User: Which surface of the target does this minibinder cover? The target is an EF-Tu/EF1A C-terminal domain-containing protein from Strongyloidea.

Target sequence: MALMSVSSKPLCCHRFVASLFLLSHSASHICVGFQATVCIGSVRQTAAIVDMDRPFLEQGKWATVMFELMSAPEHIRSGTPLILRQGRTKGMGEVINVIED

Starting binder: MSEEVAKEQMEMYKKFIKNIVELLGDDPEEAAEFAMDIVKNFFDQLKEAFKKSGDYEAEKKIVKKFASEMKEFLKKNGLKEAAKRLEEWVKEN

Expert: The binder's first two helices cover a largely hydrophobic patch of strands and loops, including the target's Phe21, Leu23, Trp62, Pro81, Ile83 and Met92, with Lys90 alongside. All structures and binding effects here are computed, not measured, and may be mistaken.

User: Binder Asp37 forms a salt bridge with target Lys90, while Gln45 has no lasting contact. How does D37G with Q45R compare with the start?

Expert: Its predicted affinity falls short. Gly37 loses contact, and Arg45 only grazes target Gly60. The lost charge pair or glycine's helix-loosening tendency could be responsible, though neither change is tested alone.

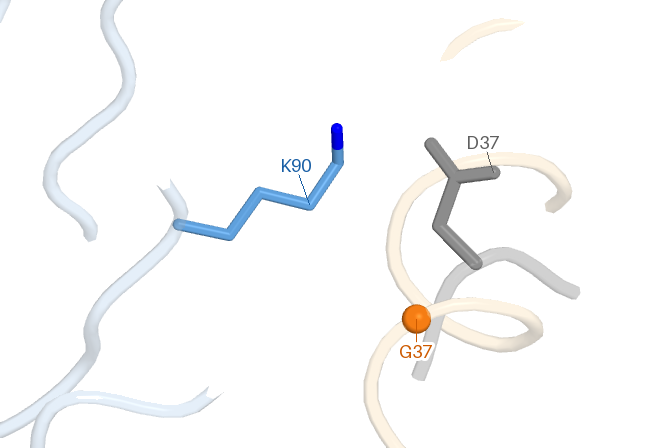
D37G beside target Lys90, with the old side chain gray, the new orange and target residues blue. The close-ups each come from a single predicted structure, whose polar contacts are dashed; the text counts only contacts that most of the models share.

User: Binder Phe16 rests against target Phe21, Leu23, Trp62 and Met92. Is F16V likely to make the binder stickier?

Expert: No, likely less sticky. Val16 keeps only Met92, which binder Tyr13 now also touches. Valine is probably too short to span the patch.

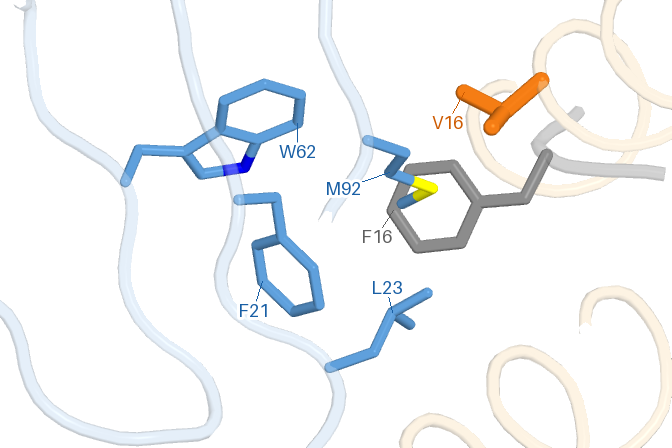
F16V with target Phe21, Leu23, Trp62 and Met92.

User: F16D with I20R replaces that same ring, plus Ile20, which touches target Ile83 and Met92. Should I worry about binding?

Expert: Yes, it is predicted to worsen greatly. No reliable bound arrangement emerges, plausibly because burying charges against a greasy surface costs them their water.

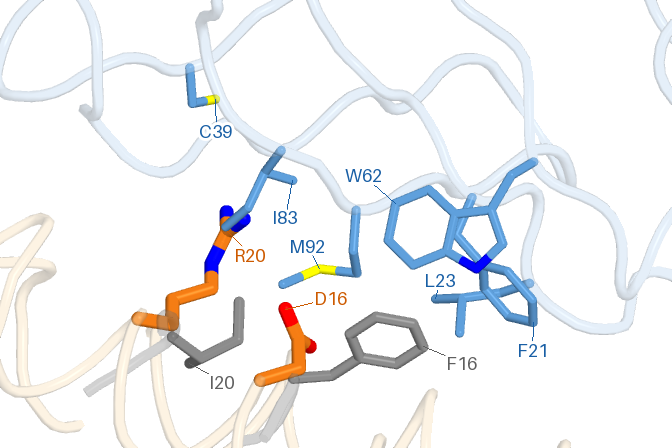
F16D and I20R, overlaid on the earlier design's pose, with target Phe21, Leu23, Trp62, Ile83 and Met92.

User: Does I20Y, replacing that isoleucine against target Ile83 and Met92, bind more tightly or more loosely?

Expert: More loosely, in the model. Tyr20 keeps both contacts and hydrogen bonds to the target backbone at Leu82, Gly91 and Gly93. Those bonds may not repay the cost of accommodating a bulky ring.

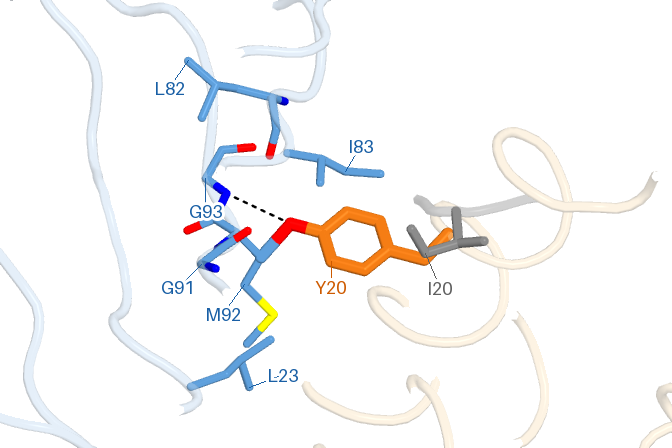
I20Y with target Leu82, Ile83, Gly91, Met92 and Gly93.

User: Binder Leu23 lies against target Cys39, Ile40, Gly41 and Ile83. Does L23I strengthen the hold?

Expert: Yes, predicted binding is much stronger, and this becomes the working design. Ile23 meets target Pro81, Leu82 and Ile83, and its backbone hydrogen bonds to Arg44. The different branching may seat the helix better in these surroundings.

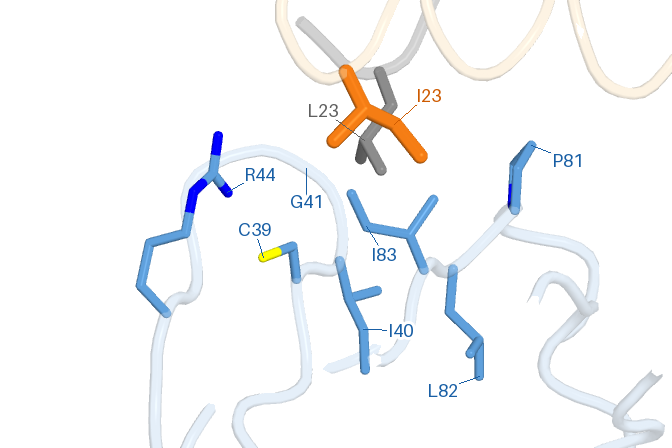
L23I with target Cys39, Ile40, Gly41, Arg44, Pro81, Leu82 and Ile83.

User: Binder Phe16 now touches target Phe21, Trp62 and Met92, and Ile20 touches Met92. Up, down or flat for F16Y with I20Y?

Expert: Sharply down, as modelled. Tyr16 loses Phe21. Tyr20 reaches target Pro81, Ile83, Met92 and Gly93, hydrogen bonding to Gly93's backbone. Tyr20 already looks unfavorable alone, and another hydroxyl may add to the strain.

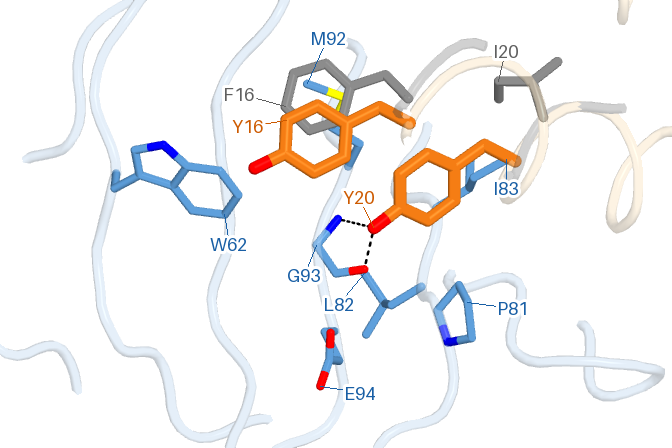
F16Y and I20Y with target Trp62, Pro81, Ile83, Met92 and Gly93.

User: Binder Glu59, on the third helix, makes no stable target contact. How does E59D compare with the working design?

Expert: The predictions match closely. Asp59 keeps the charge and also stays off the target, so the change is not kept.

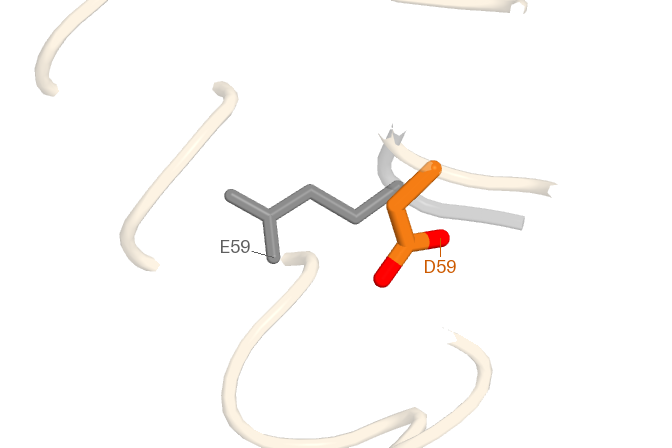
E59D, with no target residue close enough to draw.

User: Is F16V with L24R likely to be stickier? Phe16 has the same three partners, and binder Leu24 touches target Ile83.

Expert: No, likely far less sticky. The model cannot place the binder with confidence. Val16 is already a handicap alone, and a charge beside Ile83 may compound it.

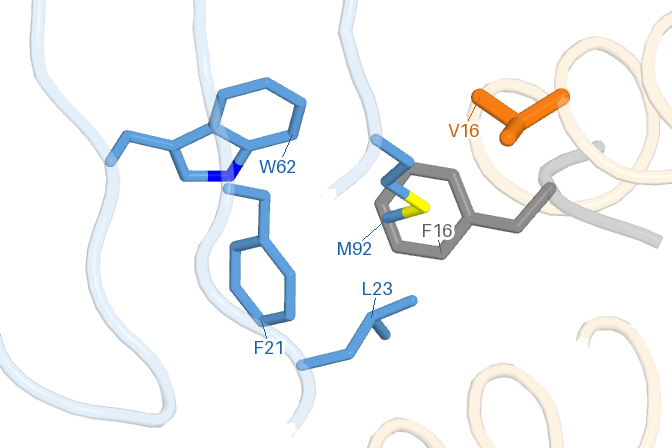
F16V with target Phe21, Leu23, Trp62 and Met92.

User: F16L with D37L replaces that ring and the salt bridge to target Lys90. Should I be concerned?

Expert: Yes, binding is expected to weaken. Leu16 keeps Trp62 and Met92 but misses Phe21. Leu37 touches target Leu23, Ser24 and Lys90, and nearby contacts reshuffle. The new packing apparently cannot offset the lost ring, charge pair, or both.

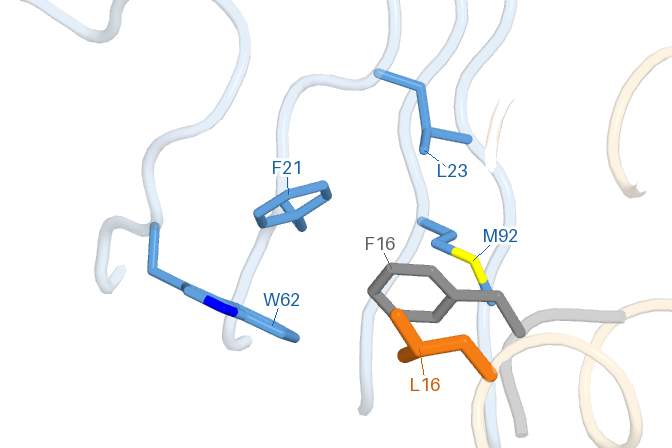
F16L with target Phe21, Leu23, Trp62 and Met92.

User: Binder Asn19 sits against target Pro81. Is N19V tighter or looser?

Expert: Looser, by prediction. Val19 adds target Ile83, but binder Phe16 loses Phe21, while Ile20 and Phe34 lose Met92. A local gain seems to disturb the wider fit.

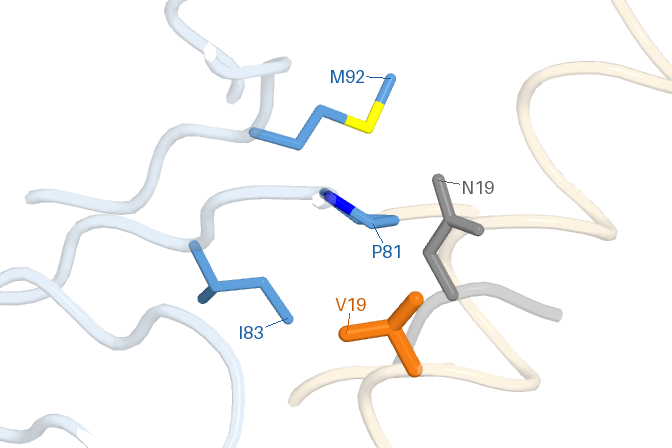
N19V with target Pro81, Ile83 and Met92.

User: Does N19S with I38R strengthen the hold? Asn19 touches target Pro81, and binder Ile38 touches target Leu23.

Expert: No, computed binding gets far weaker, with no dependable bound structure. A long, charged arginine at a hydrophobic contact is a plausible cause, though the serine may contribute.

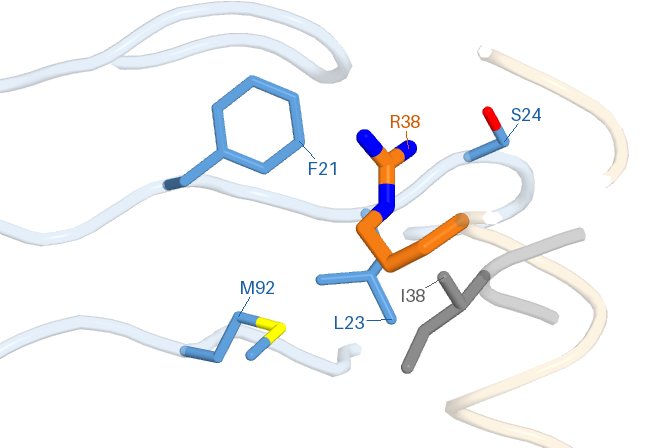
I38R with target Phe21, Leu23, Ser24 and Met92.

User: Binder Ile20 touches target Met92, and Phe34 covers target Leu23, Ile83, Lys90 and Met92. Up, down or flat for I20A with F34I?

Expert: Up, in the predictions, so both changes enter the working design. Ala20 only brushes Ile83 and Met92, while Ile34 lies against target Ile83, Arg85 and Lys90. Less bulk may let the helices settle more comfortably, but neither change can take sole credit.

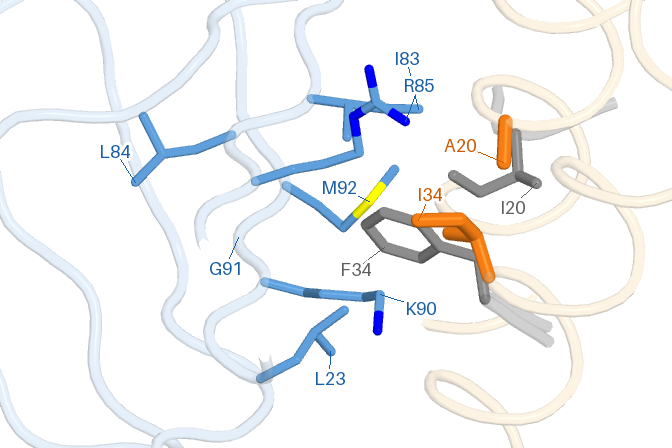
I20A and F34I with target Leu23, Ile83, Arg85, Lys90 and Met92.

User: Binder Tyr13 touches target Phe21, and Ala20 skims Ile83 and Met92. How does Y13F with A20I compare?

Expert: It is predicted to fall short. Phe13 keeps Phe21 and Ile20 contacts Ile83 and Met92 more fully, but binder Ile34 loses target Arg85 and Asp37 loses Lys90. That fits a preference for a small residue at 20, although Phe13 could share the blame.

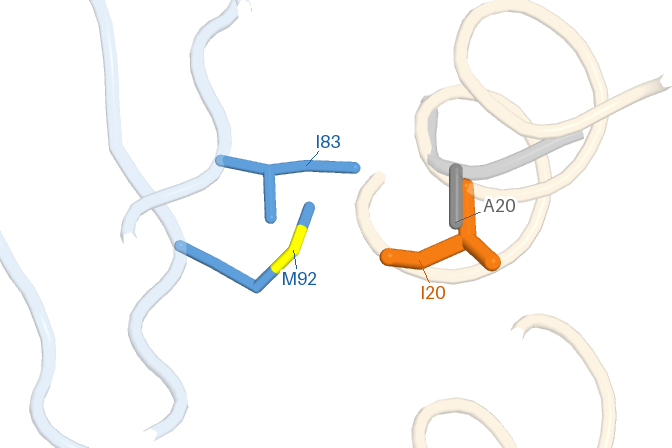
A20I with target Ile83 and Met92.

User: Binder Ile23 meets target Cys39, Pro81, Leu82 and Ile83, with a backbone bond to Arg44. Ile38 touches target Leu23 and Met92. Is I23L with I38T likely to be stickier?

Expert: No, likely unchanged, so the working design stays. Binder Leu23 trades Pro81 for target Ile40 and Gly41 and keeps the Arg44 bond, while Thr38 hardly reaches target Leu23. Binder Asp37 loses its salt bridge, but Asp27 pairs with target Arg85 and Glu30 with Lys90. These may compensate, or isoleucine's advantage may depend on its neighbors.

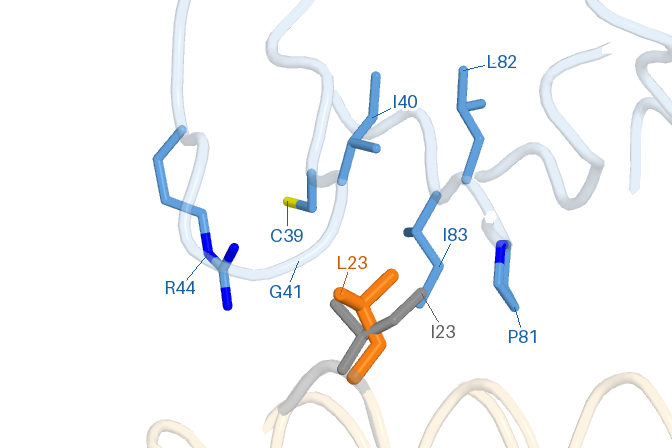
I23L with target Cys39, Ile40, Gly41, Arg44, Pro81, Leu82 and Ile83.

User: Binder Lys65, on the third helix, has no persistent target contact. Should K65L worry me?

Expert: No, it seems to leave predicted binding alone, and is not adopted. Leu65 stays off the target too, and binder Ile34 loses target Arg85 at no evident cost.

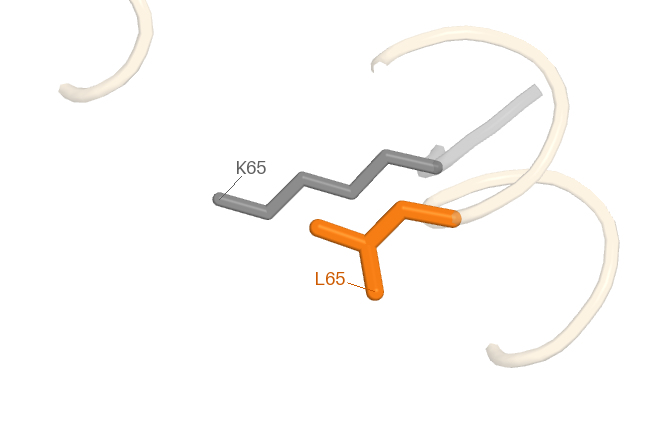
K65L, with no target residue near enough to show.

User: Binder Glu33 grazes target Lys90, and Asn41 touches target Leu23 and hydrogen bonds to its backbone. Is E33H with N41H tighter or looser?

Expert: Neither, in the model, so both are left out. His33 loses contact, while His41 exchanges the hydrogen bond for packing against target Phe21, Leu23 and Gln59. Gains and losses may cancel.

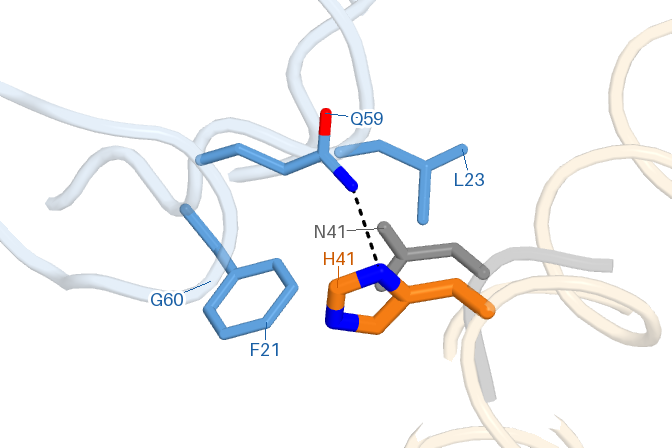
N41H with target Phe21, Leu23, Gln59 and Gly60.

User: Does Y13H with N41S strengthen the hold? Tyr13 still touches target Phe21, and Asn41 still bonds to target Leu23.

Expert: Yes, it is predicted to, and both join the working design. His13 keeps Phe21. Ser41 touches target Leu23 and Ser24, hydrogen bonding to Ser24's backbone, and binder Asp44 gains a hydrogen bond to target His25. The short serine may suit this loop, though the histidine's share is unknown.

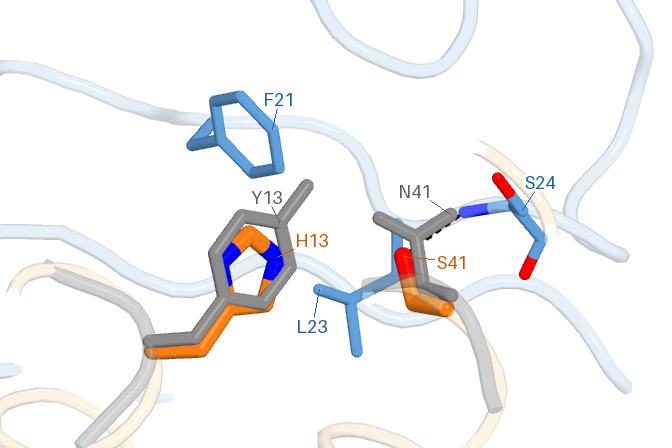
Y13H and N41S with target Phe21, Leu23 and Ser24.

User: Binder Phe16 still spans target Phe21, Trp62 and Met92. Up, down or flat for F16A?

Expert: Steeply down, by prediction. Ala16 retains only Met92 and the binder shifts: Ile23 loses its bond to target Arg44, Leu24 loses Ile83, and Ile38 loses Met92. The ring probably anchors the whole arrangement.

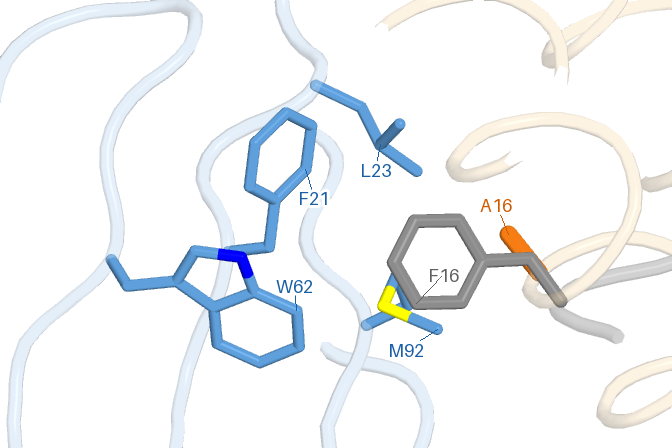
F16A with target Phe21, Leu23, Trp62 and Met92.

User: Which design is best overall?

Expert: The one carrying Y13H, I20A, L23I, F34I and N41S. It is predicted to bind far better than the start, with a confidently modelled interface.

Final binder: MSEEVAKEQMEMHKKFIKNAVEILGDDPEEAAEIAMDIVKSFFDQLKEAFKKSGDYEAEKKIVKKFASEMKEFLKKNGLKEAAKRLEEWVKEN

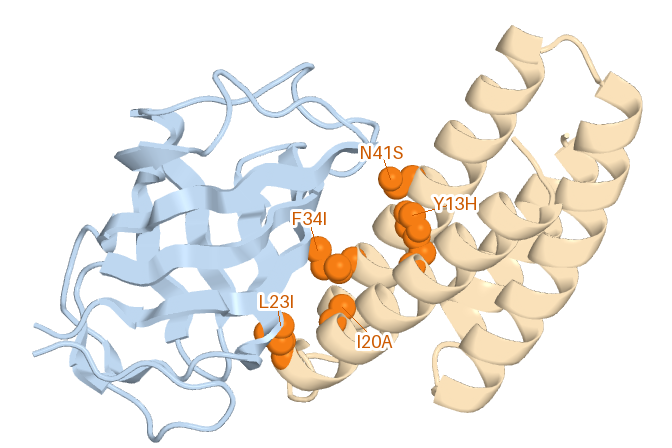
The final complex, with the target pale blue, the binder pale orange and changed side chains as orange spheres.

User: What does this target want from a binder?

Expert: The predictions favor phenylalanine at binder position 16, spanning target Phe21, Trp62 and Met92, with Met12 and His13 also against Phe21. They favor a branched hydrophobic residue at 23, near target Pro81 to Ile83, with its backbone bonded to Arg44. Isoleucine does best initially, though leucine keeps pace in a later combination. Small Ala20 with Ile34 is preferred to the bulkier original pair.

Around that core, the favored design keeps Asn19 on target Pro81, Leu24 on Ile83, and Ile38 on target Leu23 and Met92. Its rim is polar: binder Glu30 and Asp37 pair with target Arg85 and Lys90, while Ser41 and Asp44 hydrogen bond to the target's Ser24 and His25.

The predictions argue against shrinking Phe16, or placing tyrosine at 20 or valine at 19. Charges at 16, 20, 24 or 38 also look risky, though each appears only alongside another change. Added contacts alone are a poor guide, since they can come at the expense of the surrounding fit.